# A nanobody against an RRM domain

Target sequence: LASTIVQVTNLSSAVSSEQMRTLFAFLGDIEELRLYPPDNTPLSFSSKVCYVKYREPSSVGVAQHLTNTVFIDRALIVVPCFLQPTVL

Starting nanobody (VHH): QVKLQESGGGLVQPGESLTLSCAVSVRDFSDYMVGWYRQAPGKQREMVASILSEDLILYLDSVKGRFTVSRDNTKNTVKLQMNSLKPEDTAIYYCNAGSPGSSRYDKYWGQGTQVTVSS

Co-folded model of the target and the binder:
Amino acid sequence: LASTIVQVTNLSSAVSSEQMRTLFAFLGDIEELRLYPPDNTPLSFSSKVCYVKYREPSSVGVAQHLTNTVFIDRALIVVPCFLQPTVL
Amino acid sequence: QVKLQESGGGLVQPGESLTLSCAVSVRDFSDYMVGWYRQAPGKQREMVASILSEDLILYLDSVKGRFTVSRDNTKNTVKLQMNSLKPEDTAIYYCNAGSPGSSRYDKYWGQGTQVTVSS
Repeated sequence: LASTIVQVTNLSSAVSSEQMRTLFAFLGDIEELRLYPPDNTPLSFSSKVCYVKYREPSSVGVAQHLTNTVFIDRALIVVPCFLQPTVL
Repeated sequence: QVKLQESGGGLVQPGESLTLSCAVSVRDFSDYMVGWYRQAPGKQREMVASILSEDLILYLDSVKGRFTVSRDNTKNTVKLQMNSLKPEDTAIYYCNAGSPGSSRYDKYWGQGTQVTVSS
């Protein structure tokens, strides 16, 4: 199965959805991006997770190259996600 | 036509340093995310370091603190300072440039430069 979604974990608590969109737009055409917890949430201690849906499945492979690269203060983990986030 | 030309590779001893440089012939160089990937024999190509601006820099975890990526937007160059080199850093290093356009982004690759760290 070819996924169009990546799950990005081990994110800095300081990351914003705009920073995520800027970075991941270089890896493919983004259809949807969701960062949890959302921007401006009071629980700044929490580890964040981001889901990025791309137009093309090939972008999932490109995005995985960011795994083990440090963004801000932590090494990203970028993996395919075969379950769409349900918050719609 | 976009051209990327790497230089600075070579054979060094463990603990030594090298500086890689890449000249990128594009318009609007500052809009490109530029950086370095590497590929060792039998391994998949991996991102080593990439930079858009001082606020958006990525490093492979195993090279952070030893390698520094930088760019000069007036000379259209990206550099990789590699300090404390280890045998596991042996690979072909490729310069890379990508631009997010309104309808797509483009990826461009150099031909690669060999870095060999021999014990």

The target was an RRM domain-containing protein from Euteleostomi. Residues are numbered sequentially along each chain, without an antibody numbering scheme. All structures and binding outcomes here were computed, and none was measured.

The site included helical target residues such as Thr22, Leu23, Phe26, Leu27 and Leu66, and a strand from Asn68 to Phe71. Initially, binder Met33, Leu52, Pro100 and Tyr105 surrounded target Phe26, while Leu56 and Leu58 in CDR2 lay against target Leu23 and Phe71. Binder Tyr59 and Asp61 made backbone hydrogen bonds to the strand.

Each candidate carried substitutions in the binder and was compared with the parent, the best design up to that point.

## The surroundings of target Phe26

Introduced into the starting binder, I57F/G98N was a predicted setback. Ile57 in CDR2 had only grazed target Val70 and Phe71, and Gly98 in CDR3 had grazed Phe26. Both positions gained bulk, but no reliable pose emerged to show which mattered.

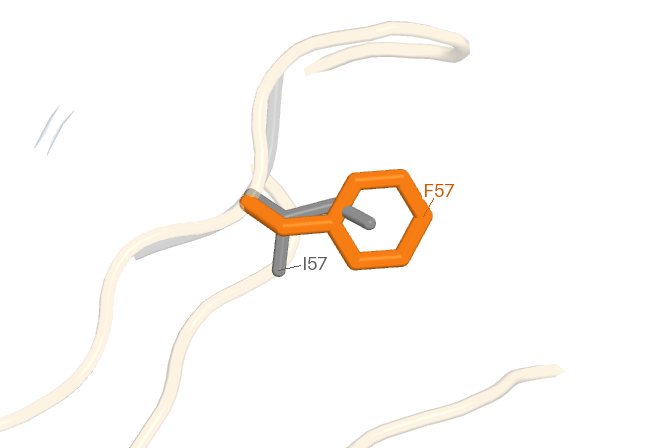
Close-up of I57F, with no target residue near enough to draw; close-ups show old side chains in gray, new ones in orange and target residues in blue. Each close-up shows one of several predicted models, with close polar atoms joined by dashes; the description keeps to bonds found in a majority of the models.

The S99G/P100F candidate showed much poorer predicted binding. In CDR3, Pro100 had rested on target Phe26, which Ser99 only brushed. The model found no dependable placement. Adding glycine while removing proline may have made the loop too flexible.

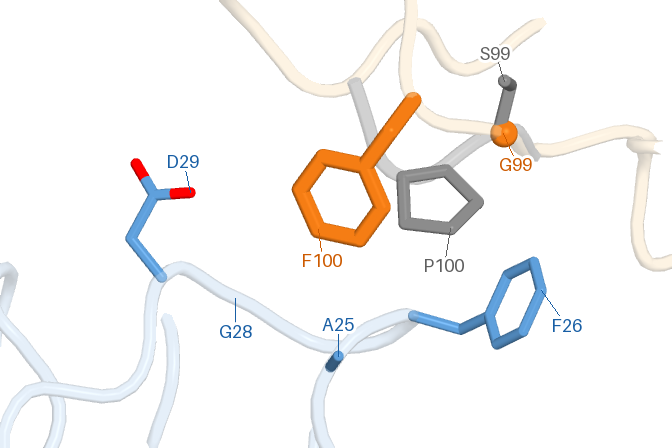
S99G/P100F with target Ala25, Phe26, Gly28 and Asp29.

In predicted binding, G98L/S99M was a step backward from the parent. Two small residues at the margin of target Phe26 became larger and hydrophobic. That chemistry could suit an aromatic ring, but the pose was uncertain and no new packing could be established.

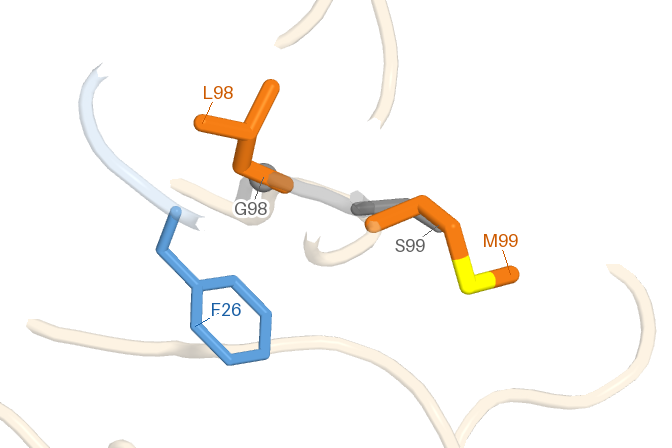
G98L/S99M with target Phe26.

Y32A/S103R left the modelled hold on the target far looser. Tyr32 in CDR1 had skimmed target Phe26, and Ser103 in CDR3 had no stable partner. Those sparse contacts did not explain the loss, and the new complex could not be placed reliably.

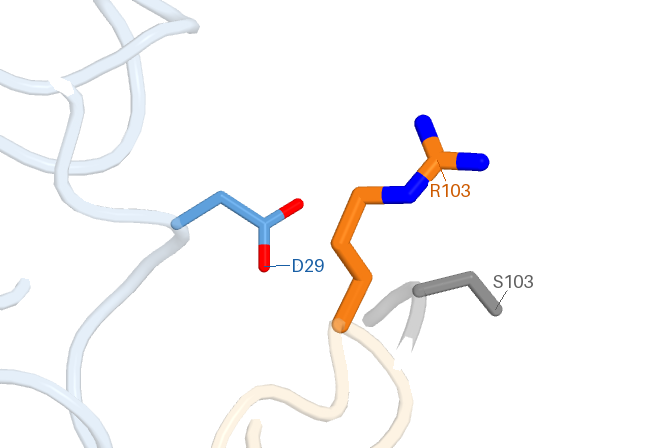
S103R with target Asp29.

## The target strand and the CDR3 tip

For Y59Q/P100K, the predicted consequence was a gain in binding. Gln59 in CDR2 kept the backbone hydrogen bond to target Val70, which needs no particular side chain. Lys100 replaced proline against target Phe26, plausibly using its hydrocarbon stem, while binder Leu58 lost contact with target Thr69. The contacts did not account for the gain, but both substitutions were carried into the new parent.

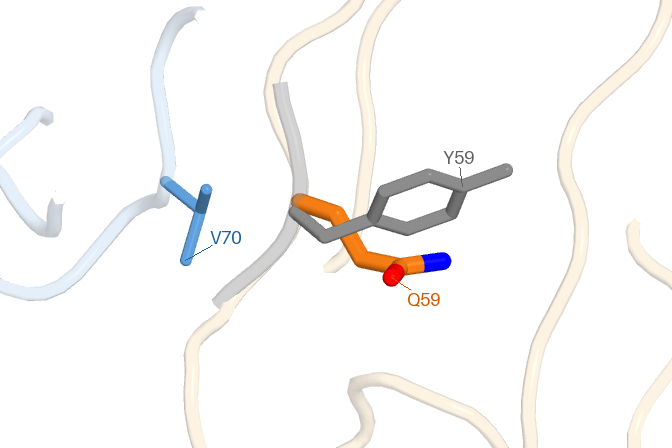
Y59Q with target Val70.

L52F/G98L/G101D looked like a much worse binder than the parent in the model. Leu52 had met target Phe26, Gly98 lay at its edge, and Gly101 had a backbone hydrogen bond to target Ala25. No trustworthy pose remained. Three larger side chains may have crowded this end of the helix.

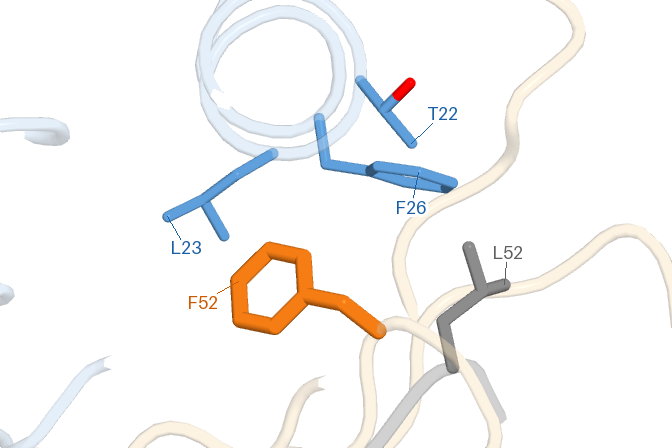
L52F with target Thr22, Leu23 and Phe26.

Introducing K100W/G101K was a large setback for predicted binding. It replaced the lysine lying on target Phe26 and the glycine bonded to Ala25, and the binder's position became uncertain. Glycine permits backbone shapes that other residues resist, so its loss may have disturbed the loop, although the bulky tryptophan could also have contributed.

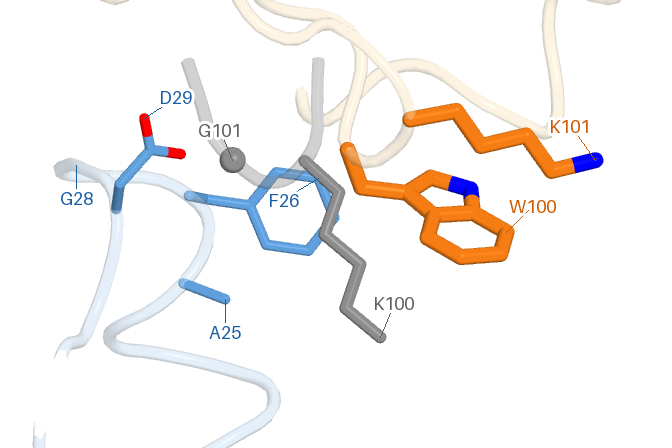
K100W/G101K with target Ala25, Phe26, Gly28 and Asp29.

The Y32P/G101Y candidate showed far poorer computed binding, with a shifted pose. Binder residue 32 lost its faint contact with target Phe26. Tyr101 lay against target Ile5 and Leu83 in place of glycine's bond to Ala25. Binder Leu56 and Leu58 both left target Leu23, and Met47 left Thr69, so the new packing apparently came at the expense of the original site.

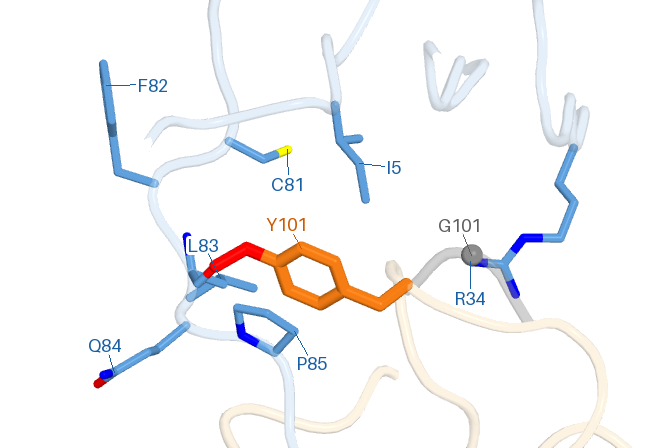
G101Y with target Ile5, Phe82 and Leu83.

## CDR2 and the face of the target helices

In modelled binding, L58V/Q59Y/G98A was a long step back from the parent. The binder docked differently. Residue 58 exchanged target Leu23, Leu66 and Phe71 for His65, and the restored Tyr59 only grazed His65, without the bond to Val70. Ala98 did reach target Phe26, which apparently could not compensate. No single substitution could be blamed.

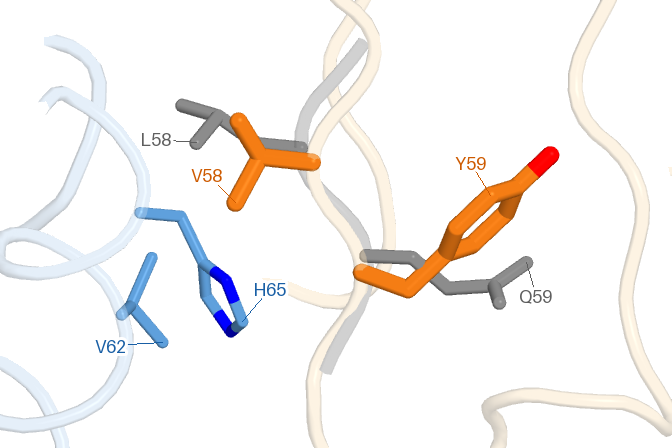
L58V/Q59Y with target Val62 and His65.

L56Y/S102N left the predicted grip much weaker. Leu56 had fitted against target Thr22 and Leu23, and Ser102 had a backbone hydrogen bond to target Gly28. Larger residues may have fitted poorly at either spot, but the pose was too uncertain to tell.

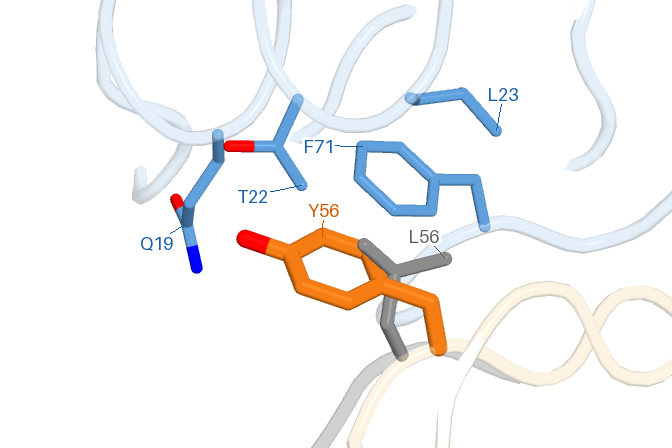
L56Y with target Gln19, Thr22, Leu23 and Phe71.

L52V/S99P/D106R brought a predicted gain in binding. The smaller Val52 still met target Phe26, and Pro99 brushed it as serine had. Asp106 in CDR3 had lacked a stable partner, whereas Arg106 hydrogen-bonded to target His65. Binder Leu56 also gained target Gln19 and Phe71 while losing Leu23. Arginine's reach and proline's stiffness may both have helped, though neither was tested alone. This candidate became the parent.

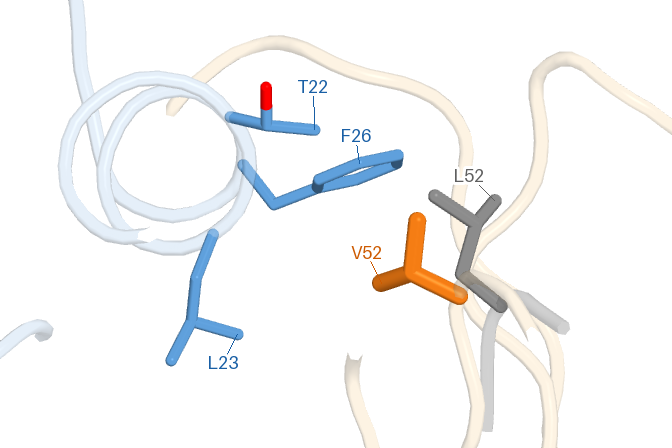
L52V with target Thr22, Leu23 and Phe26.

L58Q/P99Q looked like a far weaker binder in the prediction, and it adopted another pose. Leu58 had joined target Leu23, Leu66 and Phe71. Gln58 instead hydrogen-bonded to target Ser59 and the Leu27 backbone, and lay against Leu27 and Val62. Gln99 had no lasting contact. A polar amide probably suited the original hydrophobic patch poorly, though the proline was lost at the same time.

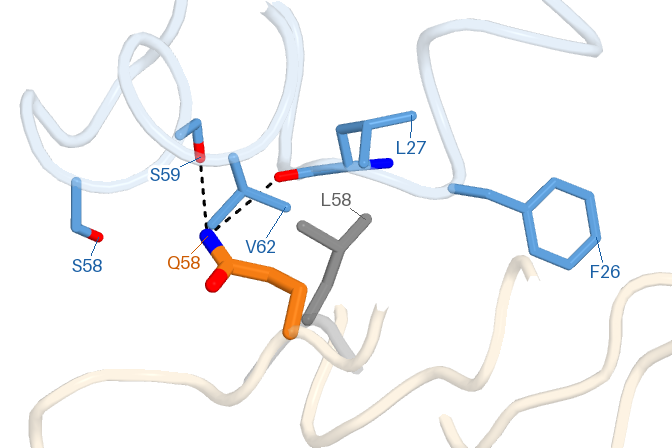
L58Q with target Phe26, Leu27, Ser59 and Val62.

M33N/G98V/K100W was a severe setback for computed binding and gave no credible pose. Met33 in CDR1 had covered target Leu23 and Phe26, a nonpolar surface that the shorter, polar asparagine would be expected to suit less well. Extra bulk at Gly98 and Lys100, both beside Phe26, offered another possible cause.

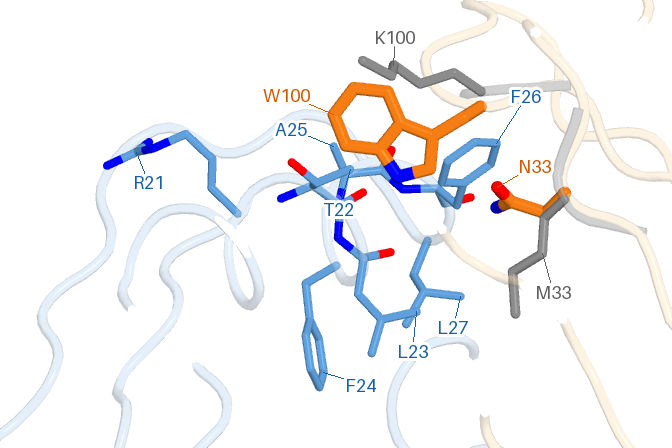
M33N/K100W with target Thr22, Leu23, Ala25 and Phe26.

The L56I/L58V candidate showed better predicted binding and became the parent. Ile56 kept target Gln19, Thr22 and Phe71 and added Leu23. Val58 retained target Leu23 and Phe71 but gave up Leu66, and binder Met47 lost target Thr69. The two branched side chains may have fitted the patch better together. L58V had also appeared in an earlier losing candidate, so its value seemed to depend on the accompanying sequence.

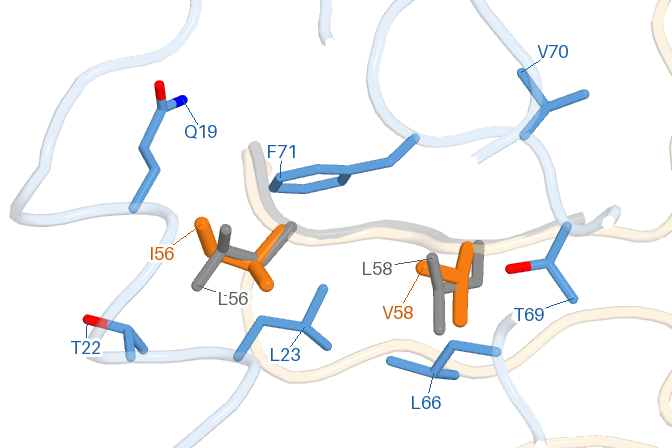
L56I/L58V with target Gln19, Thr22, Leu23 and Phe71.

## Around target Val62 and His65

In predicted binding, D31L/Y32N/G98Y fell behind the parent. Both CDR1 positions still only skimmed target Phe26. Unlike glycine, Tyr98 lay firmly against target Phe26, Leu27 and Val62. Binder Tyr37 gained packing and a hydrogen bond with target His65, and Met47 reached Leu66. However, binder Lys100 lost target Ala25, Gly101 lost its backbone bond, by then to Phe26, and Ser102 lost Val62. The tyrosine may have won its contacts by displacing the CDR3 tip.

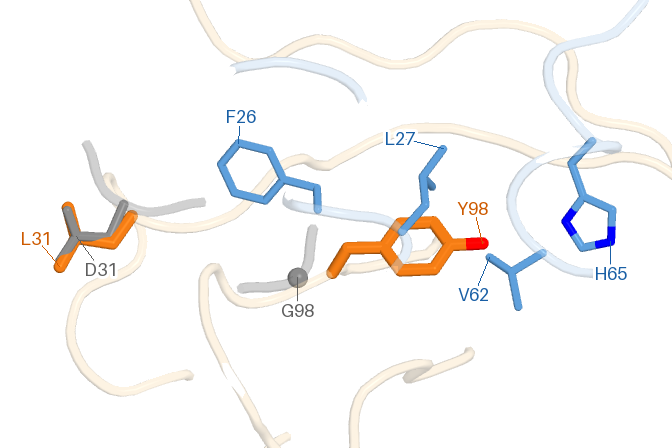
D31L/G98Y with target Phe26, Leu27, Val62 and His65.

S102Y/Y105V/R106E left the modelled hold far looser, with no settled pose. Ser102 had met target Val62, Tyr105 had spanned Phe26, Leu27 and Val62, and Arg106 had both bonded to and leaned on His65. Enlarging the serine, removing the aromatic ring and reversing the charge probably disrupted this CDR3 surface, though their shares could not be separated.

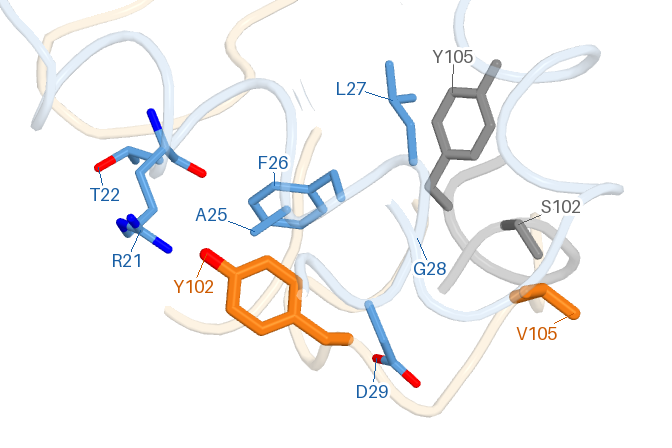
S102Y/Y105V with target Ala25, Phe26, Leu27 and Gly28.

## The complex as a whole

The best design carried L52V/L56I/L58V/Y59Q/S99P/P100K/D106R. It was predicted to bind far better than the start, with a confidently modelled interface.

Final sequence: QVKLQESGGGLVQPGESLTLSCAVSVRDFSDYMVGWYRQAPGKQREMVASIVSEDIIVQLDSVKGRFTVSRDNTKNTVKLQMNSLKPEDTAIYYCNAGPKGSSRYRKYWGQGTQVTVSS

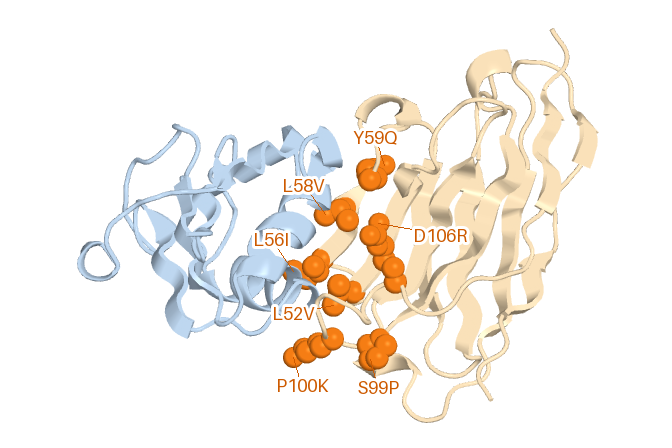
The final complex, with the target in pale blue, the binder in pale orange and side chains that differ from the start as orange spheres.

The predictions favored surrounding target Phe26 with nonpolar surface from binder Met33, Val52, the stem of Lys100 and the ring of Tyr105. Target Leu23 and Phe71 were best matched by compact, branched hydrophobic residues at binder positions 56 and 58. Along the strand, binder Gln59 paired with target Val70 through its backbone, while framework Asp61 and Lys64 lay against Val70 and Lys64 bonded to the Asp73 backbone. In CDR3, the favored arrangement had glycine at 101 for a backbone bond, a small residue at 102 against target Val62, and a long hydrogen-bond donor at 106 for target His65.

The predictions disfavored candidates that replaced binder Gly98, Gly101 or Tyr32, put large aromatics at 52, 56, 100 or 102, or placed polar residues at 33 or 58. Every substitution came in a combination, so these preferences remain inferences. Overall, the models favored refining the existing fit over adding contacts that displaced it.